Engineer: A methionine near the target's C-terminus sits where the nanobody's CDR1 and CDR3 meet. The target is nucleoid-associated protein AXE80_03660 from Wenyingzhuangia.

Target sequence: MFGDMSKMMSQLQDAKKNVEEAKLRLNDILIESNSGNGLINITITASKQVKKIDVNENLLSDKEALEDYLILALNEAITKADKIQEQEMAIAAKKGMDFGL

Starting nanobody: EVQLVESGGGLVQAGGSLRLFCAASGFTFKISYDAWLRQAPGKRREWVALISYEGTAKYAKSVKDRFTISRDNAKNTVSLQMNSLKPEDTAIYFCAKIQVVNFGLQLSWGQGTQVTVSS

Backbone model:
Amino acid sequence: MFGDMSKMMSQLQDAKKNVEEAKLRLNDILIESNSGNGLINITITASKQVKKIDVNENLLSDKEALEDYLILALNEAITKADKIQEQEMAIAAKKGMDFGL
Amino acid sequence: EVQLVESGGGLVQAGGSLRLFCAASGFTFKISYDAWLRQAPGKRREWVALISYEGTAKYAKSVKDRFTISRDNAKNTVSLQMNSLKPEDTAIYFCAKIQVVNFGLQLSWGQGTQVTVSS
């Protein structure tokens, strides 16, 4: 019953556990981004760990383009990671917030 | 950390209505749930209404169809409309916020506001 405080506290503890477990799963979610029409490809985890940076050899002679495209691809990947983190946290918290109504 | 302040409590006759407000200040996170709890004299504190992150409201059986929880994200406030009040609704009412903070949950609540329903 929703009015039962002890049951509600137990469900809050379950929701807290779900959110903490979801944090660990973020390490296994891969995100790809690119810039320069594919001249740079970056792979990060949803926990924002960079796993791979692929730079097309054609950029190695153009320092400014390389730096600009790296910034664009990294920022895109980070934005995607933020969105996935929000989605995963919301799903995890919702599972515990039923409160037995 | 968020700070919550309740208002709108008072004395009302049975059958009357009151509207409670909860103002949140400080930093609030996007994923949050808002609730109202109450504690009657000599009784344990109980949950009476909850509104989810997505806006879905749930109610204790004893207040269903009489109470309505609402949230105004622009004003960072939560309200509880209480209709058809009964003497057994007499209690201190607390608002609470449950937030996802740094990949954990944080429960905060206010000091409470007294609602007294006379027969």
């Amino acid at each position: 019953m929703f009015g039962d405080m002890s049951k509600m506290m137990s469900q809050l503890q379950d929701a807290k556990k779900n959110v903490e477990e979801a944090k660990l799963r973020l390490n296994d979610i891969l995100i790809e981004s690119n810039s320069g029409n594919g001249l740079i490809n970056i792979t990060i985890t949803a926990s924002k760990q960079v796993k791979k940076i692929d730079v097309n050899e054609n950029l190695l002679s153009d320092k400014e383009a390389l730096e600009d495209y790296l910034i664009l691809a990294l920022n895109e990947a980070i934005t995607k990671a933020d969105k996935i983190q929000e989605q995963e946290m919301a799903i995890a918290a919702k599972k515990g917030m039923d409160f037995g109504l | 950390e968020v700070q919550l302040v309740e208002s709108g409590g008072g004395l009302v006759q049975a059958g009357g209505s009151l509207r409670l407000f909860c103002a949140a200040s400080g930093f609030t996170f996007k994923i949050s749930y808002d609730a109202w709890l109450r504690q009657a004299p000599g009784k344990r504190r109980e949950w009476v209404a909850l509104i989810s992150y997505e806006g879905t409201a749930k109610y204790a059986k004893s207040v269903k169809d009489r109470f309505t929880i609402s949230r105004d994200n622009a004003k960072n406030t939560v309200s509880l409309q209480m209709n058809s009040l009964k003497p057994e609704d007499t209690a201190i009412y607390f608002c609470a916020k449950i937030q996802v903070v740094n990949f954990g949950l944080q429960l905060s609540w206010g000091q409470g506001t007294q609602v007294t329903v006379s027969s």

Numbering runs sequentially along each chain, with no antibody scheme. What surrounds that methionine?

Analyst: All structures and binding outcomes here are computed predictions, not measurements. The target's Met97 lies on a mostly helical surface, touching the binder's Tyr33, Ile98 and Leu105. Much of the interface is nonpolar, with salt bridges to the target's Glu86, Lys94 and Asp98.

Engineer: With the starting nanobody as the current lead, what does Phe103→Glu in CDR3 do?

Analyst: Predicted affinity is lower. The phenyl ring rests against the target's Lys23, Leu26, Gln85 and Met89. This candidate cannot be placed reliably, so its contacts are unknown, but a carboxylate may be costly to bury beside leucine and methionine.

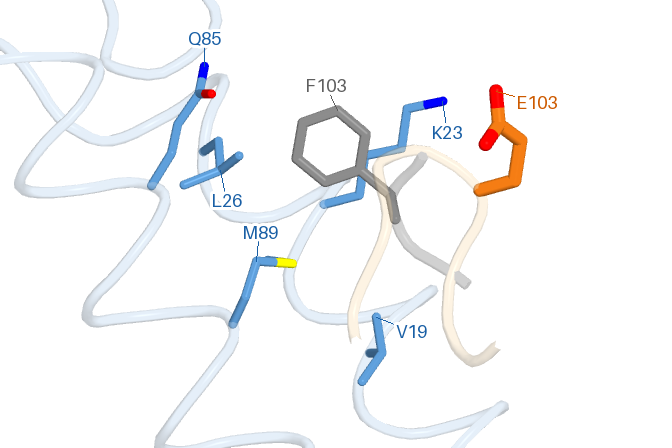
Phe103→Glu laid onto the earlier pose, with the old side chain gray, the new one orange, and target residues including Lys23, Leu26 and Met89 blue. These views use one predicted model apiece and draw its polar contacts as dashes; the text follows the consensus of the predictions, so the two can differ.

Engineer: And Phe103→Pro?

Analyst: That is a predicted loss too, and the binding geometry is uncertain. Proline restricts the backbone and has little reach, so it plausibly bends the loop or leaves the ring's patch on the target uncovered.

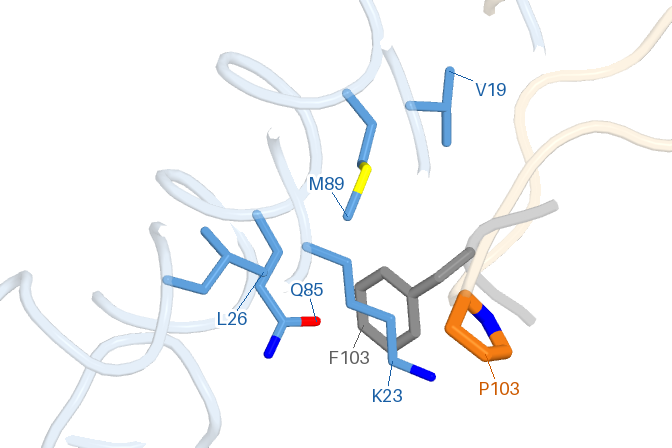
Phe103→Pro beside the target's Lys23, Leu26, Gln85 and Met89.

Engineer: How does Phe103→Leu compare?

Analyst: It is a better predicted binder and becomes the current lead. Leucine meets the target's Lys23, Leu26, Gln85 and Met89, just as phenylalanine does. With the partners unchanged, my inference is that a branched aliphatic side chain fits among them more comfortably than a flat ring.

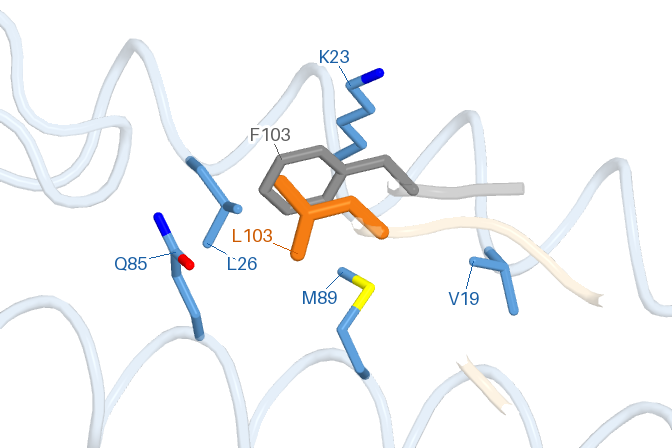
Phe103→Leu among the target's Val19, Lys23, Leu26, Gln85 and Met89.

Engineer: What about Tyr33→Leu in CDR1?

Analyst: Predicted affinity falls below the current lead's. Tyrosine lies against the target's Met97, whereas the leucine candidate has no dependable placement. Aromatic faces often pair well with methionine sulfur, and giving that up may contribute.

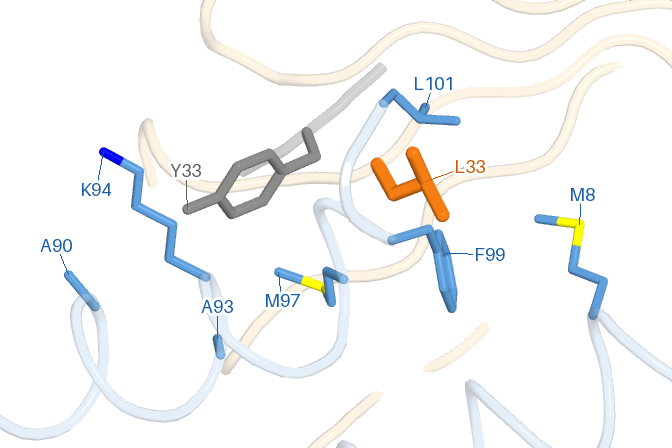
Tyr33→Leu near the target's Ala93, Lys94, Met97 and Phe99.

Engineer: In CDR2, what comes of Leu50→Tyr?

Analyst: A poorer predicted binder. Leucine contacts Phe99 in the target's terminal loop. Tyrosine's larger ring and hydroxyl may be hard to accommodate there, although the modelled complex is too uncertain to show where they go.

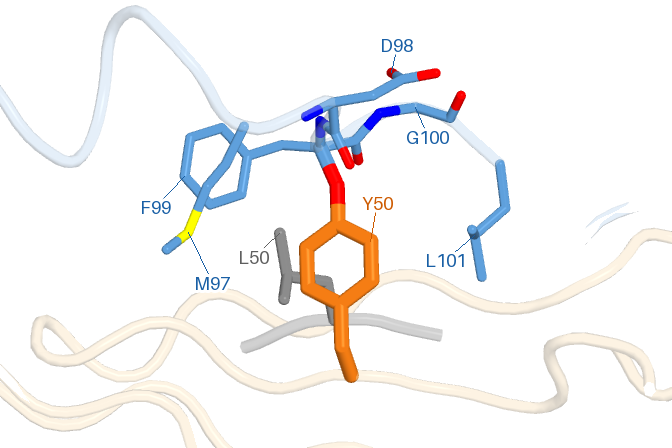
Leu50→Tyr alongside the target's Met97, Phe99 and Leu101.

Engineer: How does Tyr33→Trp fare?

Analyst: It brings a predicted gain and joins Leu103 in the current lead. Tryptophan keeps tyrosine's contact with the target's Met97 and extends to Ala93 and Lys94, about a helical turn away. The broad indole probably covers more of that helix face, where even lysine offers a hydrocarbon stem to lean on.

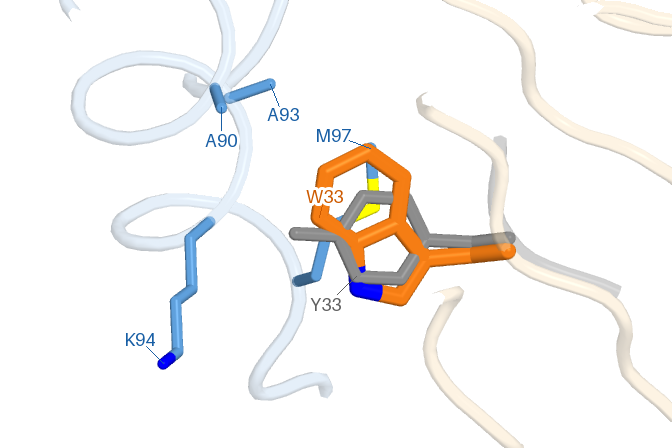
Tyr33→Trp beside the target's Ala90, Ala93, Lys94 and Met97.

Engineer: What happens with Trp33→Phe?

Analyst: Predicted affinity is much lower. Phenylalanine still reaches the target's Ala93, Lys94 and Met97, but CDR3 suffers: binder Ile98 parts from target Leu12 and Phe99, and binder Leu103 from target Leu26. This suggests that the size of the ring affects how the neighboring loop sits.

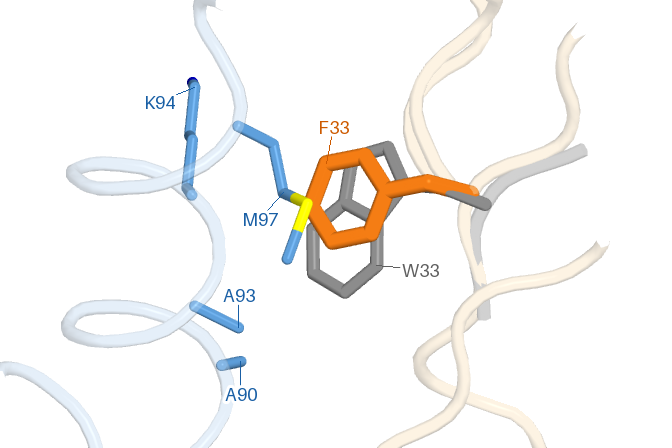
Trp33→Phe with the target's Ala93, Lys94 and Met97.

Engineer: And Ile98→Asn in CDR3?

Analyst: The predicted loss is large. Isoleucine nestles among the target's Leu12, Met97 and Phe99, while asparagine only grazes Leu12 and Met97. The binder also loses Trp47's hydrogen bond to target Gln11 and Leu107's contact with target Leu12. A polar amide seems ill suited to such oily surroundings.

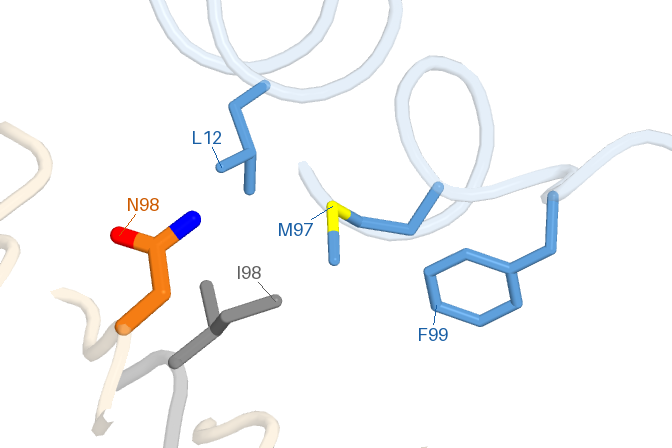
Ile98→Asn among the target's Leu12, Met97 and Phe99.

Engineer: What does Tyr53→Leu do in CDR2?

Analyst: It makes a far poorer predicted binder. Tyrosine merely brushes the target's Ala90, and leucine finds no lasting partner, so local contacts don't explain the size of the drop. Elsewhere, the binder's Trp47 loses its hydrogen bond to target Gln11, while its Leu50 and Ile98 leave target Met97 and Phe99, respectively.

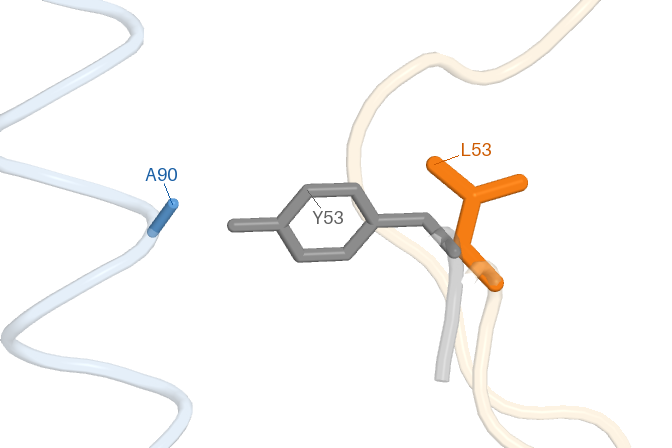
Tyr53→Leu near the target's Ala90.

Engineer: What is the result for Trp33→Val?

Analyst: A large predicted loss. Valine touches the target's Met97 and Phe99 but gives up Ala93 and Lys94, and the nanobody shifts. Binder Ile31 separates from target Glu86, and binder Trp47 loses its contacts with target Gln11 and Phe99. Valine is probably too small to span the helix as the indole does.

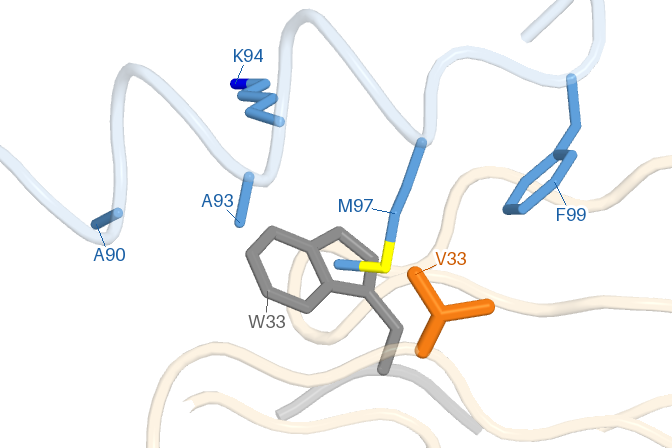
Trp33→Val beside the target's Ala93, Lys94, Met97 and Phe99.

Engineer: How about Ile31→Val, also in CDR1?

Analyst: Predicted affinity is lower. Both side chains sit against the target's Glu86 and Ala90, so the contacts offer no clear cause. Valine is a carbon shorter and may fill the space less snugly.

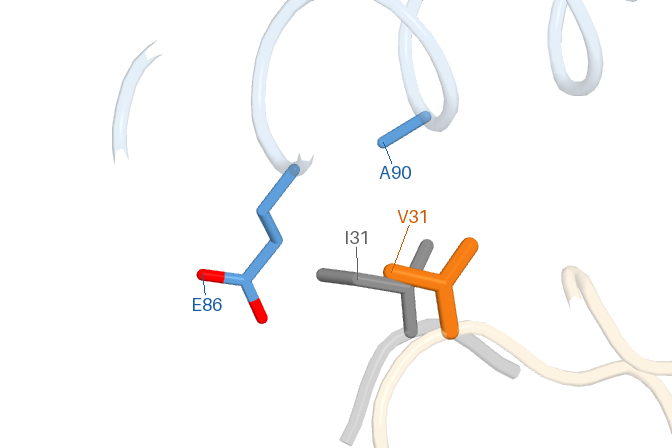
Ile31→Val next to the target's Glu86 and Ala90.

Engineer: And Leu103→Val?

Analyst: That candidate is a poorer predicted binder. Where leucine reaches the target's Lys23, Leu26, Gln85 and Met89, valine just skims Lys23. A new backbone hydrogen bond between binder Asn102 and target Lys23 apparently cannot compensate. The patch seems to require reach as well as nonpolar character.

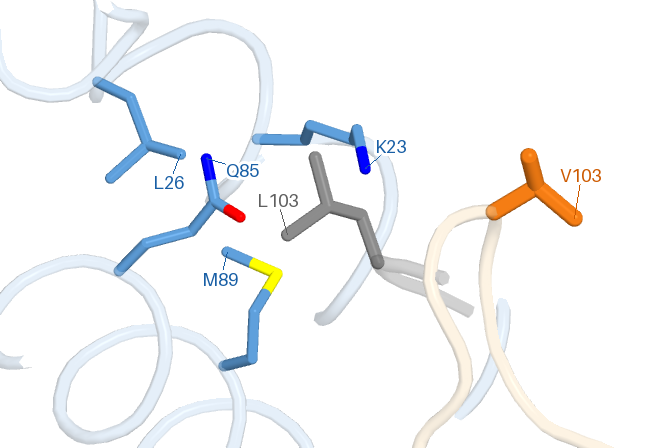
Leu103→Val with the target's Lys23, Leu26, Gln85 and Met89.

Engineer: Further along CDR3, what does Leu107→Val give?

Analyst: Higher predicted affinity, so the current lead now carries Val107 with Trp33 and Leu103. Either side chain touches the target's Leu12. With valine, binder Trp47 also reaches Leu12, and binder Tyr53 rests on target Lys94 and hydrogen-bonds to it. The smaller residue may let the surfaces settle closer together.

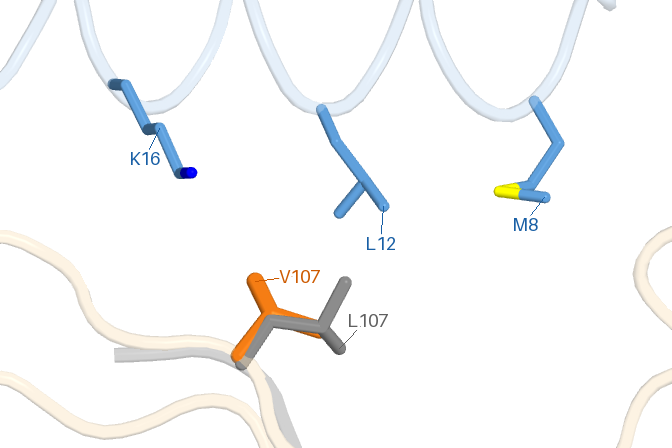
Leu107→Val near the target's Met8, Leu12 and Lys16.

Engineer: How does Ile98→Tyr compare with that?

Analyst: It is a much poorer predicted binder. In the current lead, isoleucine contacts the target's Met97 and Phe99; tyrosine trades Phe99 for Leu12. Binder Trp47 loses its hold on target Gln11 and Leu12, and binder Tyr53 its hydrogen bond to target Lys94. I infer that the ring is too bulky for this spot.

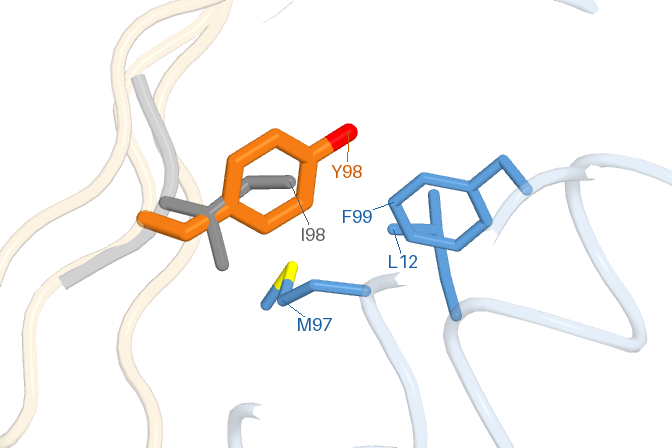
Ile98→Tyr among the target's Leu12, Met97 and Phe99.

Engineer: What about Tyr53→Asp?

Analyst: Predicted affinity drops sharply. A salt bridge to the target's Lys94 replaces tyrosine's packing and hydrogen bond there, and binder Lys58 pairs with target Asp98. However, the binder's Arg45, Trp47 and Leu50 lose their respective contacts with target Met8, Gln11 and Met97. The added charge pairs seem not to repay those losses.

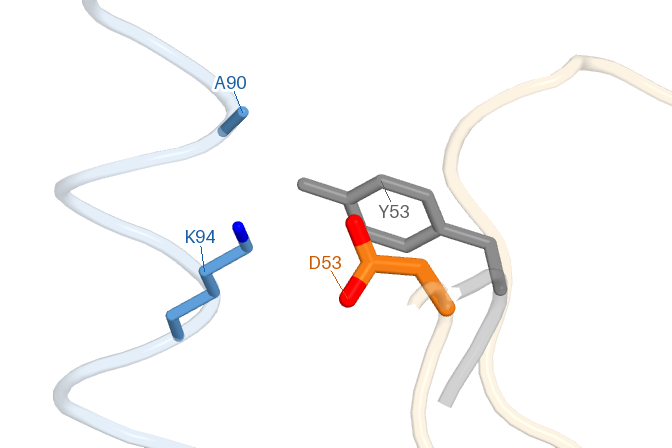
Tyr53→Asp beside the target's Ala90 and Lys94.

Engineer: And the neighboring mutation, Glu54→Asp?

Analyst: Predicted affinity is about the same, and the current lead stays. Glutamate forms a salt bridge with the target's Lys94, which the shorter aspartate hardly reaches, and binder Tyr53's hydrogen bond to that lysine also goes. These polar links may add little, perhaps because water competes for them.

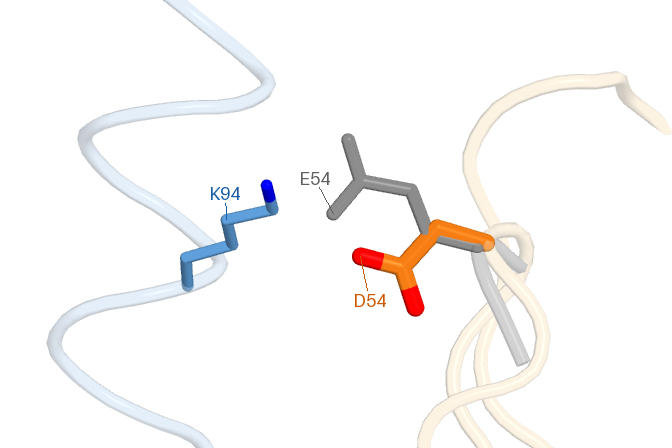
Glu54→Asp near the target's Lys94.

Engineer: What happens with Tyr53→Ala?

Analyst: There is no clear predicted gain or loss, so tyrosine is kept. Alanine makes no persistent contact, and target Lys94 loses both the ring and its salt bridge to binder Glu54. Meanwhile binder Ile31 picks up target Met89, which may compensate. The tyrosine's contacts appear dispensable here.

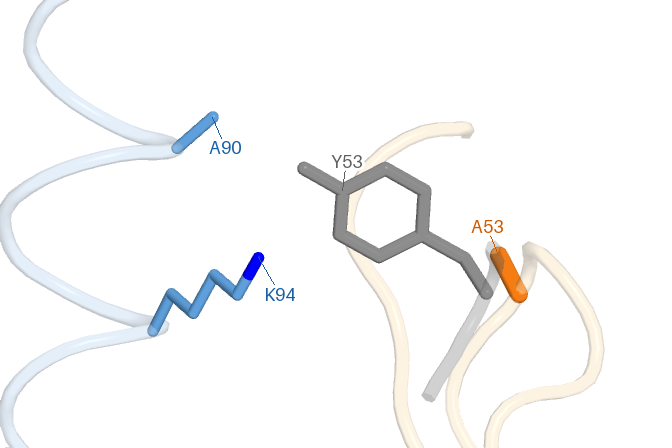
Tyr53→Ala with the target's Ala90 and Lys94.

Engineer: How does Tyr53→Pro fare?

Analyst: It gives a predicted loss. Proline drops the contacts with target Lys94, but so does alanine, so that alone is no explanation. Its rigid backbone may distort CDR2.

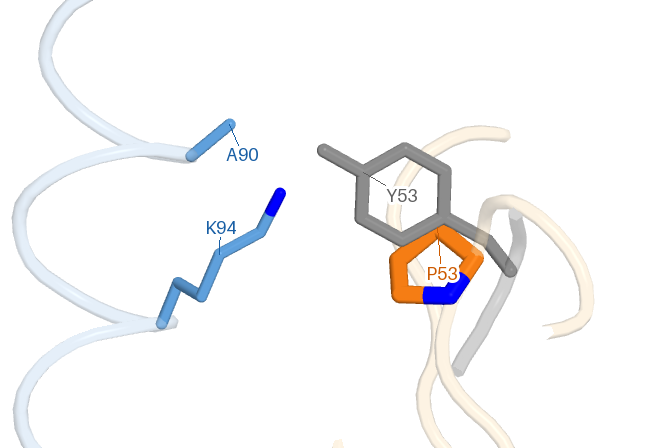
Tyr53→Pro near the target's Ala90 and Lys94.

Engineer: What does Leu50→Phe do?

Analyst: Predicted affinity is far lower. Leucine touches the target's Met97, Phe99 and Leu101, and phenylalanine lets go of Met97. In the binder's framework, Trp47 loses target Gln11 and Leu12, Arg45 moves from target Met8 to Met5, and Trp109 gains target Met5. Together with the tyrosine result, this suggests that a ring crowds the position.

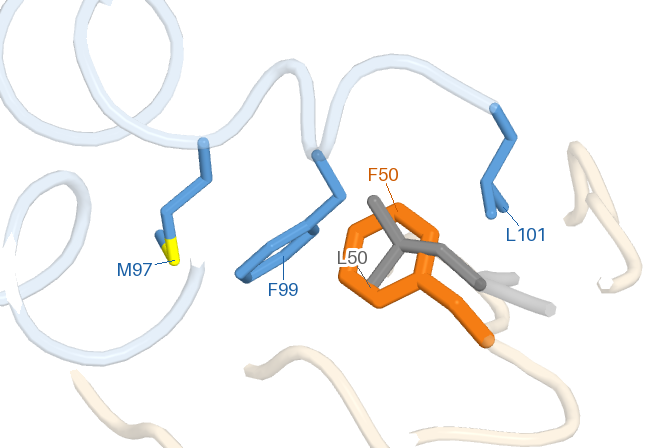
Leu50→Phe alongside the target's Met97, Phe99 and Leu101.

Engineer: Which candidate ranks highest overall?

Analyst: The one carrying Tyr33→Trp + Phe103→Leu + Leu107→Val. It is a far better predicted binder than the start, with moderate confidence in its modelled interface.

Its sequence: EVQLVESGGGLVQAGGSLRLFCAASGFTFKISWDAWLRQAPGKRREWVALISYEGTAKYAKSVKDRFTISRDNAKNTVSLQMNSLKPEDTAIYFCAKIQVVNLGLQVSWGQGTQVTVSS

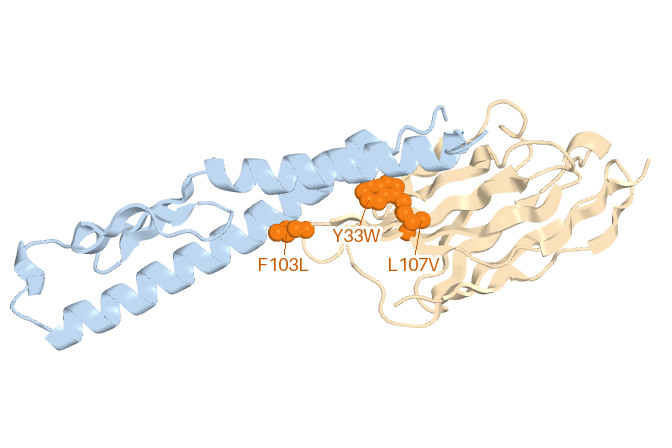
The whole complex, target pale blue and binder pale orange, with Tyr33→Trp + Phe103→Leu + Leu107→Val as orange spheres.

Engineer: So what does this target want from a binder?

Analyst: The predictions favor closely sized nonpolar side chains around the target's Met97. On the binder, that means broad Trp33 along the helix, with aliphatic Leu50 and Ile98 against target Met97 and Phe99. They also favor Leu103 reaching target Leu26 and Met89, Ile31 against target Glu86 and Ala90, and compact Val107 beside target Leu12.

The binder's Leu105 and framework Trp47 make broad contacts too, though no mutation tests them, and Trp47's hydrogen bond to target Gln11 disappears in most of the large predicted losses. Polar links to target Lys94 look less important: binder position 54 accepts either acid, and position 53 takes tyrosine or alanine, though not leucine, aspartate or proline.

Elsewhere on the binder, the predictions argue against rings at 50, asparagine or tyrosine at 98, smaller replacements at 31 and 33, and an acid, proline or short valine at 103.